# An antibody against the helical face of an LprI family protein

A lone methionine lies among the many charged and polar side chains of a helical site on a lysozyme inhibitor LprI family protein from *Desulfovibrio* sp. The binder directed at this site is an antibody Fv. All structures and binding outcomes described here are computed, and none has been measured.

Target sequence: SGGVTTEMLGCLQQAYEYWDARLNTNYKKARQACKSSSDPKACSDKLLKGQRAWVQYKKAFTDLVQLPNEGGSMARLNSMSFLTGETRKQALLLGQIAGE

Starting antibody: VH: EVQLQQSGAELVRPGASVKLSCTASGFDIKYSRMHWVKQRPEQGLEWIGRINPIDGLIRYAPKFQDKATITADTSSNTAYLQLSSLTSEDTAVYYCTRLAESPIEGVGYWGQGTTLTVSS VL: DIQMTQTTSSLSASLGDRVTISCRASQDIDYDLNWYQQKPDGTVKLLIYYDDHLESGVPSRFSGSGSGTDYSLTISNLEQEDIATYFCQQFYSYPFTFGGGTKVEIK

A model of the two together, with the target as the first chain:
């Protein structure tokens, strides 16, 4: 029903905001970890470059998942599921890079 | 070639409402948090709030909670600020902006501002 | 709310001078600080984000530094086009807040 789909979407939207914040926090930790590497500037430059590439990947595939069709709520559920899942995975990866 | 084009100056009477618009070109607002900022000469810059169009979530500064309504229309790539129950304190320049709020991307573009004058 | 204080509201300097603008937060903001330039015609642009990251297209004479509650913007070689008001802004917590601005003029 529409009620179940609406609740799932709301949960995904809140989870996305949570993992986006976690991603930014873990990026900062990874950037601080670069200061103790053998080449701190190269470390931070590569980290930033990689993360910016990931942002472009996320946007491109969100657009693919969201391609125009009938039924806006299901397409939205699919795109929010993709965004939340990818953001969680990346946040966890950045945490590992930071030496969690 | 990123631009935020804001609607023109407004002269309105106290008690009325007004809706200001901000149309983006060169990027898709769906993936941006869109912010509104108020500027008065003696009060400086005040953050009104923001909308994240991808998830529909809105945040307001407490001062503007009962004054402002922020919306977005991703199909027209336009963000809106509605101000209600206007008083002379609402006379200001209003900016829409992609405030930088990430350690990863700057991209803090600002619109040209819209002057609102509330006068009897 | 986090208060952002720019103690110097106005300063005058000569072309070529090194200019430093200070910004203090009422609590630790963990480098979540941006610097904006507002030209006299009202045009605003981002100069520095996340304390010390130079925005694309901004001249390298601009740099940011700081930690905790104390942050600064430095213009290493003041040019005529740098006449503007400079604002710091924190994005650590809502509501986002701005410093009162520092107007830079050429003597």

The prefixes H: and L: mark the antibody's heavy and light chains, each numbered sequentially, and unprefixed residues belong to the target. Each mutant is built on and compared with the template, the best design so far.

## The contacts at K28 and around M80

The H:V107L/L:D32S/L:H53N variant is predicted to bind far less avidly than the starting template. No reliable complex emerges, so only the old contacts offer a clue. H:V107 in CDR-H3 has no stable partner and L:H53 in CDR-L2 only grazes R31, but L:D32 in CDR-L1 forms a salt bridge with K28. Serine cannot supply that charge, which may contribute to the loss.

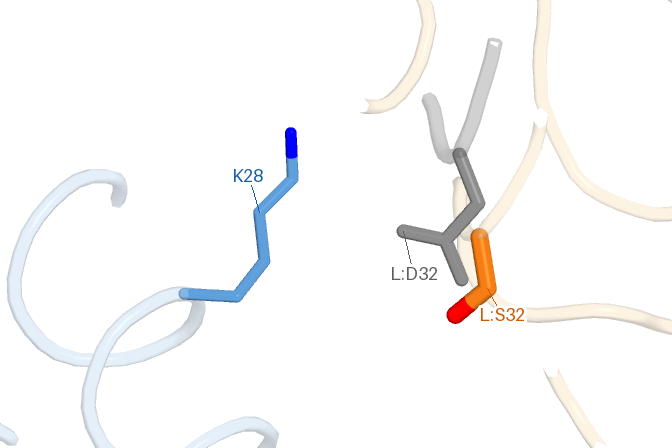
L:D32S beside K28, with the old side chain in gray, the new one in orange and the target in blue. In every panel, a dashed line is a polar contact in that particular model; only those that persist from model to model count as bonds in the text.

For H:D55F/H:G56E/H:L57I, all in CDR-H2, predicted binding moves upward. H:D55 lay close to the like-charged E17. Phenylalanine removes that repulsion, keeps the backbone hydrogen bond to Q13 and packs against Y16, M80 and L83, a largely nonpolar patch suited to an aromatic ring. H:E56 forms a salt bridge with R76 where glycine had no steady contact, and H:I57 adds Q13 to the leucine's packing on E17. The gain cannot be divided among the substitutions, and together they become the template.

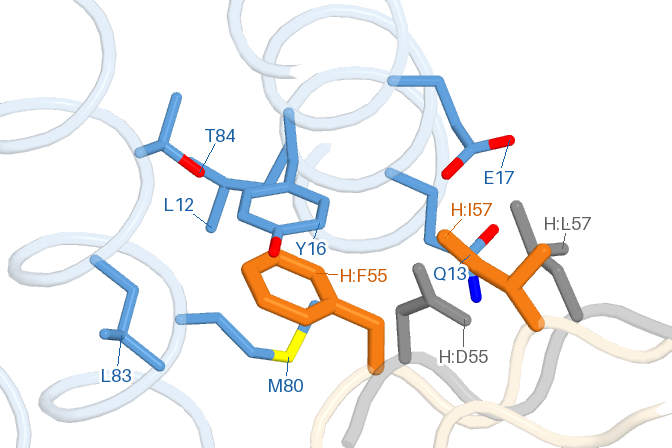
H:D55F and H:L57I with Q13, Y16, E17, M80 and L83.

Upon H:Y31E/H:F55P/H:S102K, the complex is predicted to form far less readily, and no dependable arrangement is found. In CDR-H1, H:Y31 packed on K59, T62 and D63 and hydrogen-bonded to D63, which a glutamate might repel. Proline removes the aromatic ring and constrains CDR-H2, while lysine adds charge to a CDR-H3 position that only brushed N24. Any of these could be responsible.

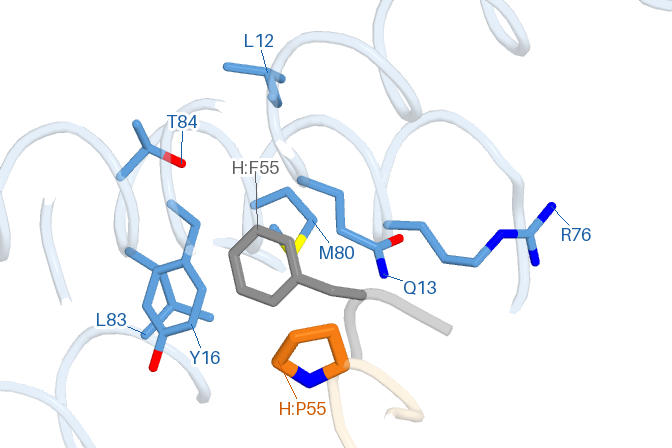
H:F55P near Q13, Y16, M80 and L83.

For H:E56Q/L:D30W/L:Y50Q, the computed verdict is neutral, and the template stays. Glutamine gives up the salt bridge from H:E56 to R76. Tryptophan trades the bridge from L:D30 to K28 for packing on T25, K28 and K29 and a backbone hydrogen bond, while L:Q50 packs on K28 as the tyrosine did. Either the lost bridges matter little or new contacts, including one between L:D52 and R31, offset them.

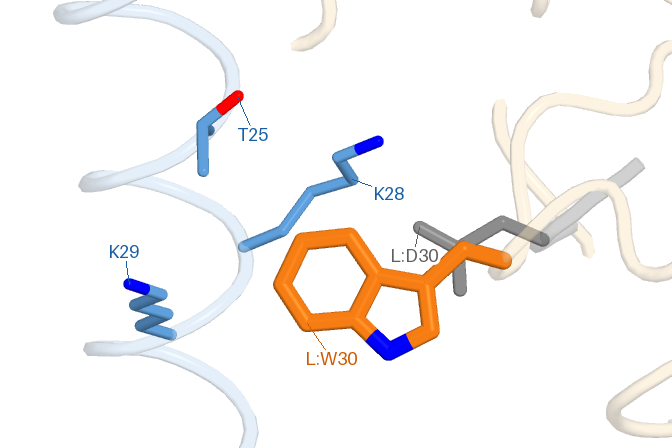
L:D30W with T25, K28 and K29.

## The heavy chain from D63 to R76

The H:Y31Q/H:F55W/H:S102N variant is expected to bind far less avidly than the template. Glutamine removes the ring lying on K59, T62 and D63, tryptophan brings more bulk to the M80 patch, and asparagine enlarges the serine near N24. Lost packing or crowding is plausible, but no credible complex is available to distinguish them.

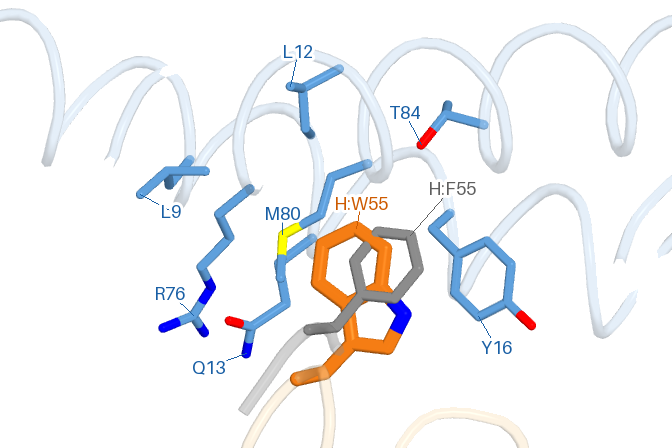
H:F55W near Q13, Y16 and M80.

With H:K30L/H:Y31L/H:E105F, the predicted direction is downward. H:K30 formed a salt bridge with D63 and a hydrogen bond to Q66, whereas leucine scarcely reaches Q66. H:L31 retains only the packing on T62, and H:F105 rests on V55 as the glutamate did. The likely cost is that neither leucine can donate a side-chain hydrogen bond to D63.

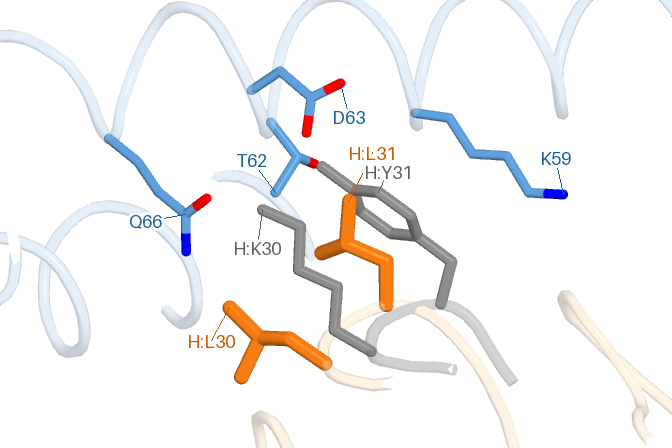
H:Y31L and H:K30L with K59, T62, D63 and Q66.

Upon H:F55D/H:E56G/H:I57V, the modelled complex forms less readily. Aspartate still touches Y16 and M80, but it loses L83 and again sits near E17. Glycine forfeits the R76 salt bridge, valine no longer packs on Q13, and H:R59 loses its bridge to E17. This near reversal of the earlier CDR-H2 change supports the value of that segment as a whole.

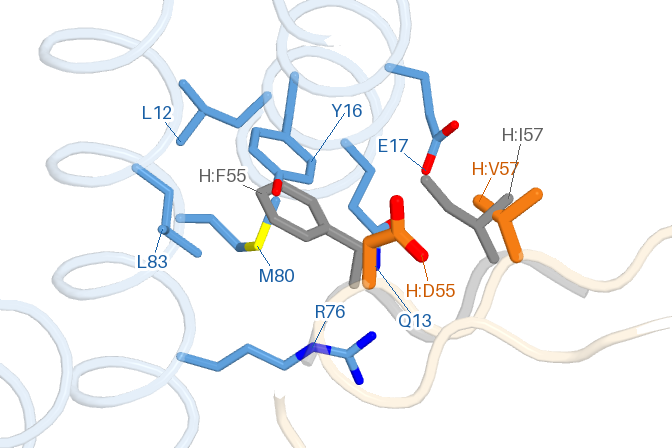
H:F55D and H:I57V with Q13, Y16, E17, M80 and L83.

## CDR-H3 and the basic residues of the site

The predicted verdict on H:I54V/H:E105L/L:Y50K is strongly unfavorable. The shorter valine keeps a backbone hydrogen bond to R76 but loses the packing on L83, and H:L105 moves from V55 to L48 and R52. L:K50 abandons the tyrosine's packing on K28 and places a positive charge near R31. Heavy-chain bridges to D63 and E17 also disappear, suggesting a disturbance across the interface.

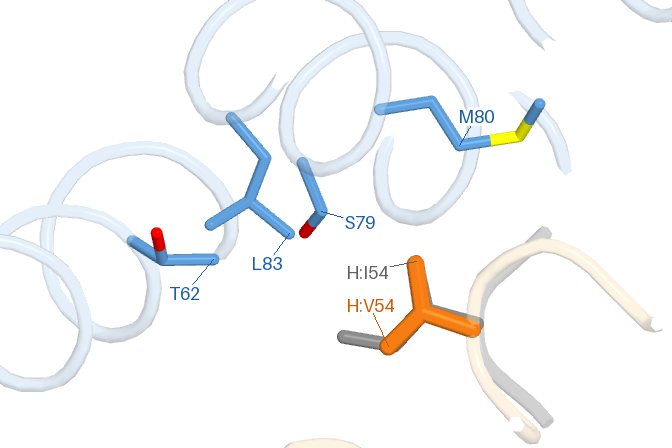
H:I54V with T62, S79, M80 and L83.

The H:Y31H/H:S102E/H:I104E variant is predicted to bind more avidly, and it becomes the template. Histidine preserves the packing on K59 and T62 and the hydrogen bond to D63. H:E102 forms a salt bridge with K58, where serine only skimmed N24. H:E104 exchanges the isoleucine's contacts with Y27, Q51 and R52 for packing on V55 and a bridge to K59. Pairing these neighboring lysines with acids plausibly outweighs the loss of a bridge between H:R50 and E17, although no substitution is tested alone.

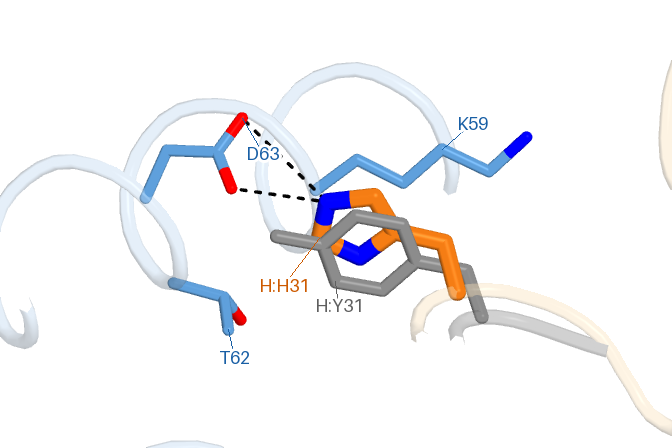
H:Y31H with K59, T62 and D63.

For H:S32Y/H:V107L/L:Y31E, predicted binding is essentially level, so the template is retained. H:Y32 packs on K59 and hydrogen-bonds to it, where serine had no lasting contact. L:E31 turns a hydrogen bond with K35 into a salt bridge, and H:L107, like the valine, has no steady partner. Losses elsewhere, between H:R33 and Y16 and between H:E104 and V55, may cancel the gains.

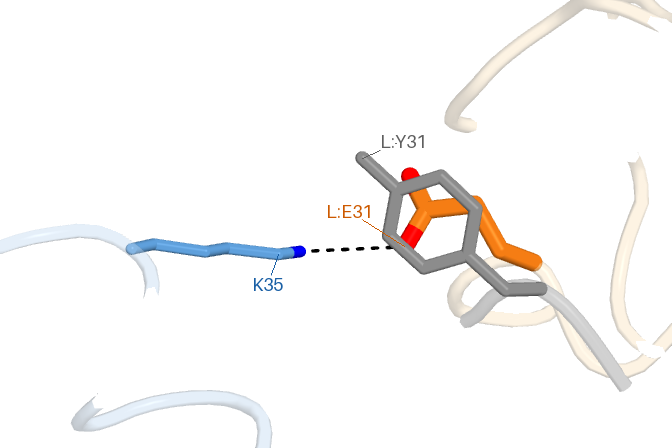
L:Y31E beside K35, with the old binder laid onto the new pose.

## CDR-L2, R31 and the flanking contacts

Upon H:F55Y/L:Y50F/L:L54P, the complex is expected to form far less readily. H:Y55 keeps the phenylalanine's packing and adds hydrogen bonds to M80 and T84, so its contacts do not explain the decline. L:F50 lacks the hydroxyl of the tyrosine that bonded to N24, and it shifts from Y27 and K28 to R31. L:L54 only grazed R52, but a proline there could reshape CDR-L2. The light-chain substitutions are thus the likelier cause.

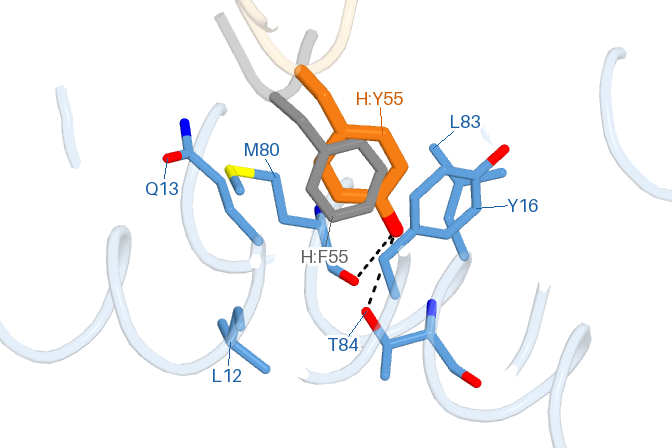
H:F55Y with Q13, Y16, M80, L83 and T84.

The computed verdict on H:H31R/L:D52A/L:S56G is markedly unfavorable. Arginine gains a salt bridge with D63 but loses the histidine's packing on T62, and H:K30 loses its own bridge to D63. Alanine removes the bridge from L:D52 to R31, while glycine gives up only a marginal contact with R52. L:D30 also turns from K28 to K35. The new ion pairs appear to replace existing ones without making up for the disruption.

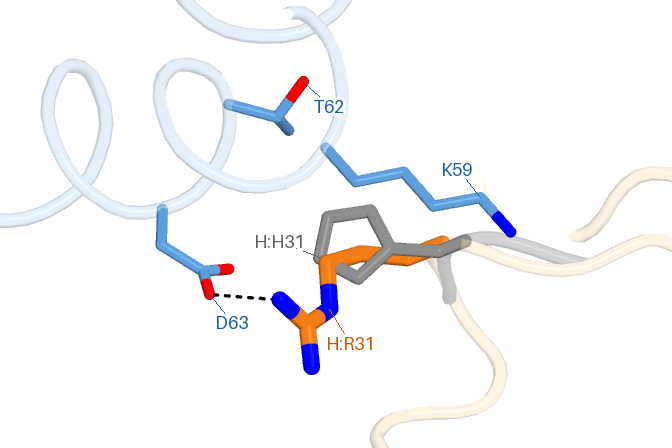
H:H31R with K59, T62 and D63.

The H:R33N/L:Y50N/L:H53M variant is predicted to bind less avidly than the template. H:R33 formed a salt bridge with D20 and a hydrogen bond to Y16, and the short, neutral asparagine makes neither. L:N50 loses the tyrosine's hold on N24, Y27 and K28. Methionine still packs on L48 but lacks the histidine's hydrogen bonds to Y27 and R31. Each substitution removes polar contacts, so the cost may be shared.

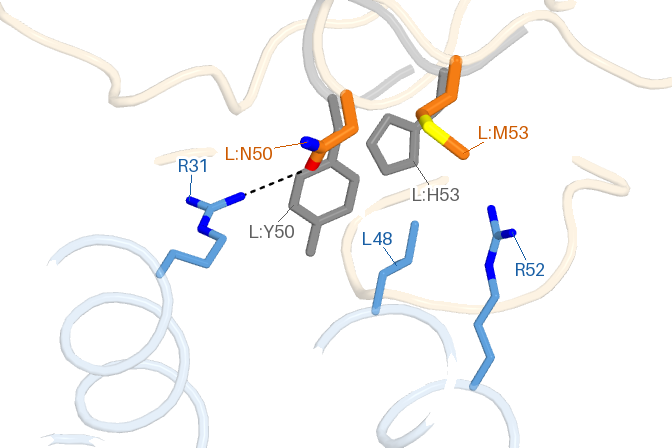
L:H53M and L:Y50N with R31, L48 and R52, the old binder laid onto the new pose.

With H:R33K/H:I57Y/L:D32Y, predicted binding moves sharply downward. Lysine keeps the bridge to D20 but not the bond to Y16, and H:Y57 packs on E17 without Q13. L:Y32 lies against K28 but cannot pair with its charge as aspartate did. The bridges from L:D30 to K28 and from L:D52 to R31 vanish too, suggesting that packing on K28 is a poor replacement for this charged network.

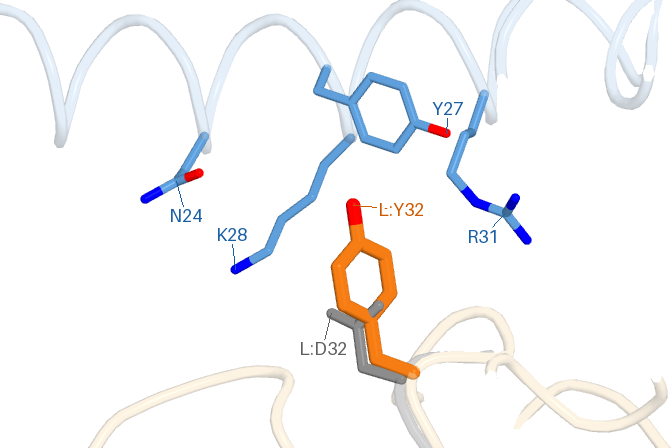
L:D32Y with N24, Y27, K28 and R31, the old binder laid onto the new pose.

Upon H:F55A/L:D32K/L:Y49W, the modelled complex forms less readily. Alanine retains the backbone bond to Q13 and touches Y16 and M80, but falls short of L83. L:K32 loses the salt bridge to K28, which it would be expected to repel. At framework position L:Y49, tryptophan exchanges a hydrogen bond with R52 for packing on L48. Both chains therefore give up well-matched contacts, and the template stands.

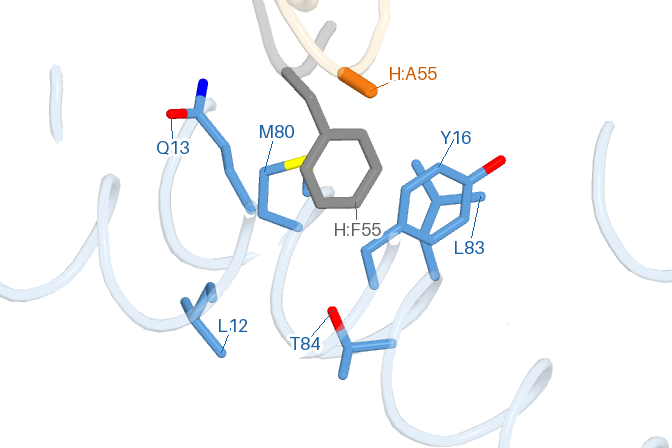
H:F55A with Q13, Y16, M80 and L83.

## What the target asks of a binder

The best design carries H:Y31H/H:D55F/H:G56E/H:L57I/H:S102E/H:I104E and the original light chain. It is predicted to bind far better than the starting antibody, with moderate confidence in the modelled interface.

Its sequence is: VH: EVQLQQSGAELVRPGASVKLSCTASGFDIKHSRMHWVKQRPEQGLEWIGRINPIFEIIRYAPKFQDKATITADTSSNTAYLQLSSLTSEDTAVYYCTRLAEEPEEGVGYWGQGTTLTVSS VL: DIQMTQTTSSLSASLGDRVTISCRASQDIDYDLNWYQQKPDGTVKLLIYYDDHLESGVPSRFSGSGSGTDYSLTISNLEQEDIATYFCQQFYSYPFTFGGGTKVEIK

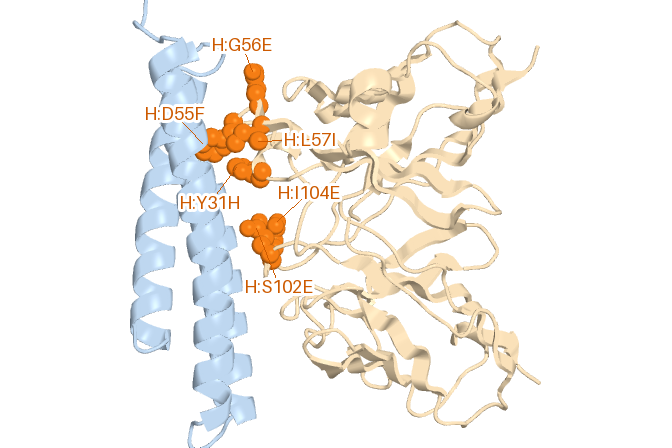
The whole final complex, with the target in pale blue, the binder in pale orange and the side chains that differ from the start as orange spheres.

Because substitutions always came in groups, the preference at any one position is an inference. The predictions favor nonpolar packing around M80 and L83, supplied by H:I54 and H:F55, with H:I57 against Q13 and E17. Elsewhere they favor complementary charge: H:E102 and H:E104 for K58 and K59, L:D32 for K28, L:D52 for R31, H:K30 for D63 and H:R33 for D20. Rings that also form hydrogen bonds suit H:H31, L:Y50 and L:H53. The acids H:E56 and L:D30 appear more negotiable, as does L:Y50 in one mutant that puts glutamine there.

The predictions disfavor an acid in place of H:F55 near E17, positive charge facing K28 or R31, and nonpolar side chains in place of the partners of D63. They also give little reason to add contacts at the edge of the site when doing so costs established ones.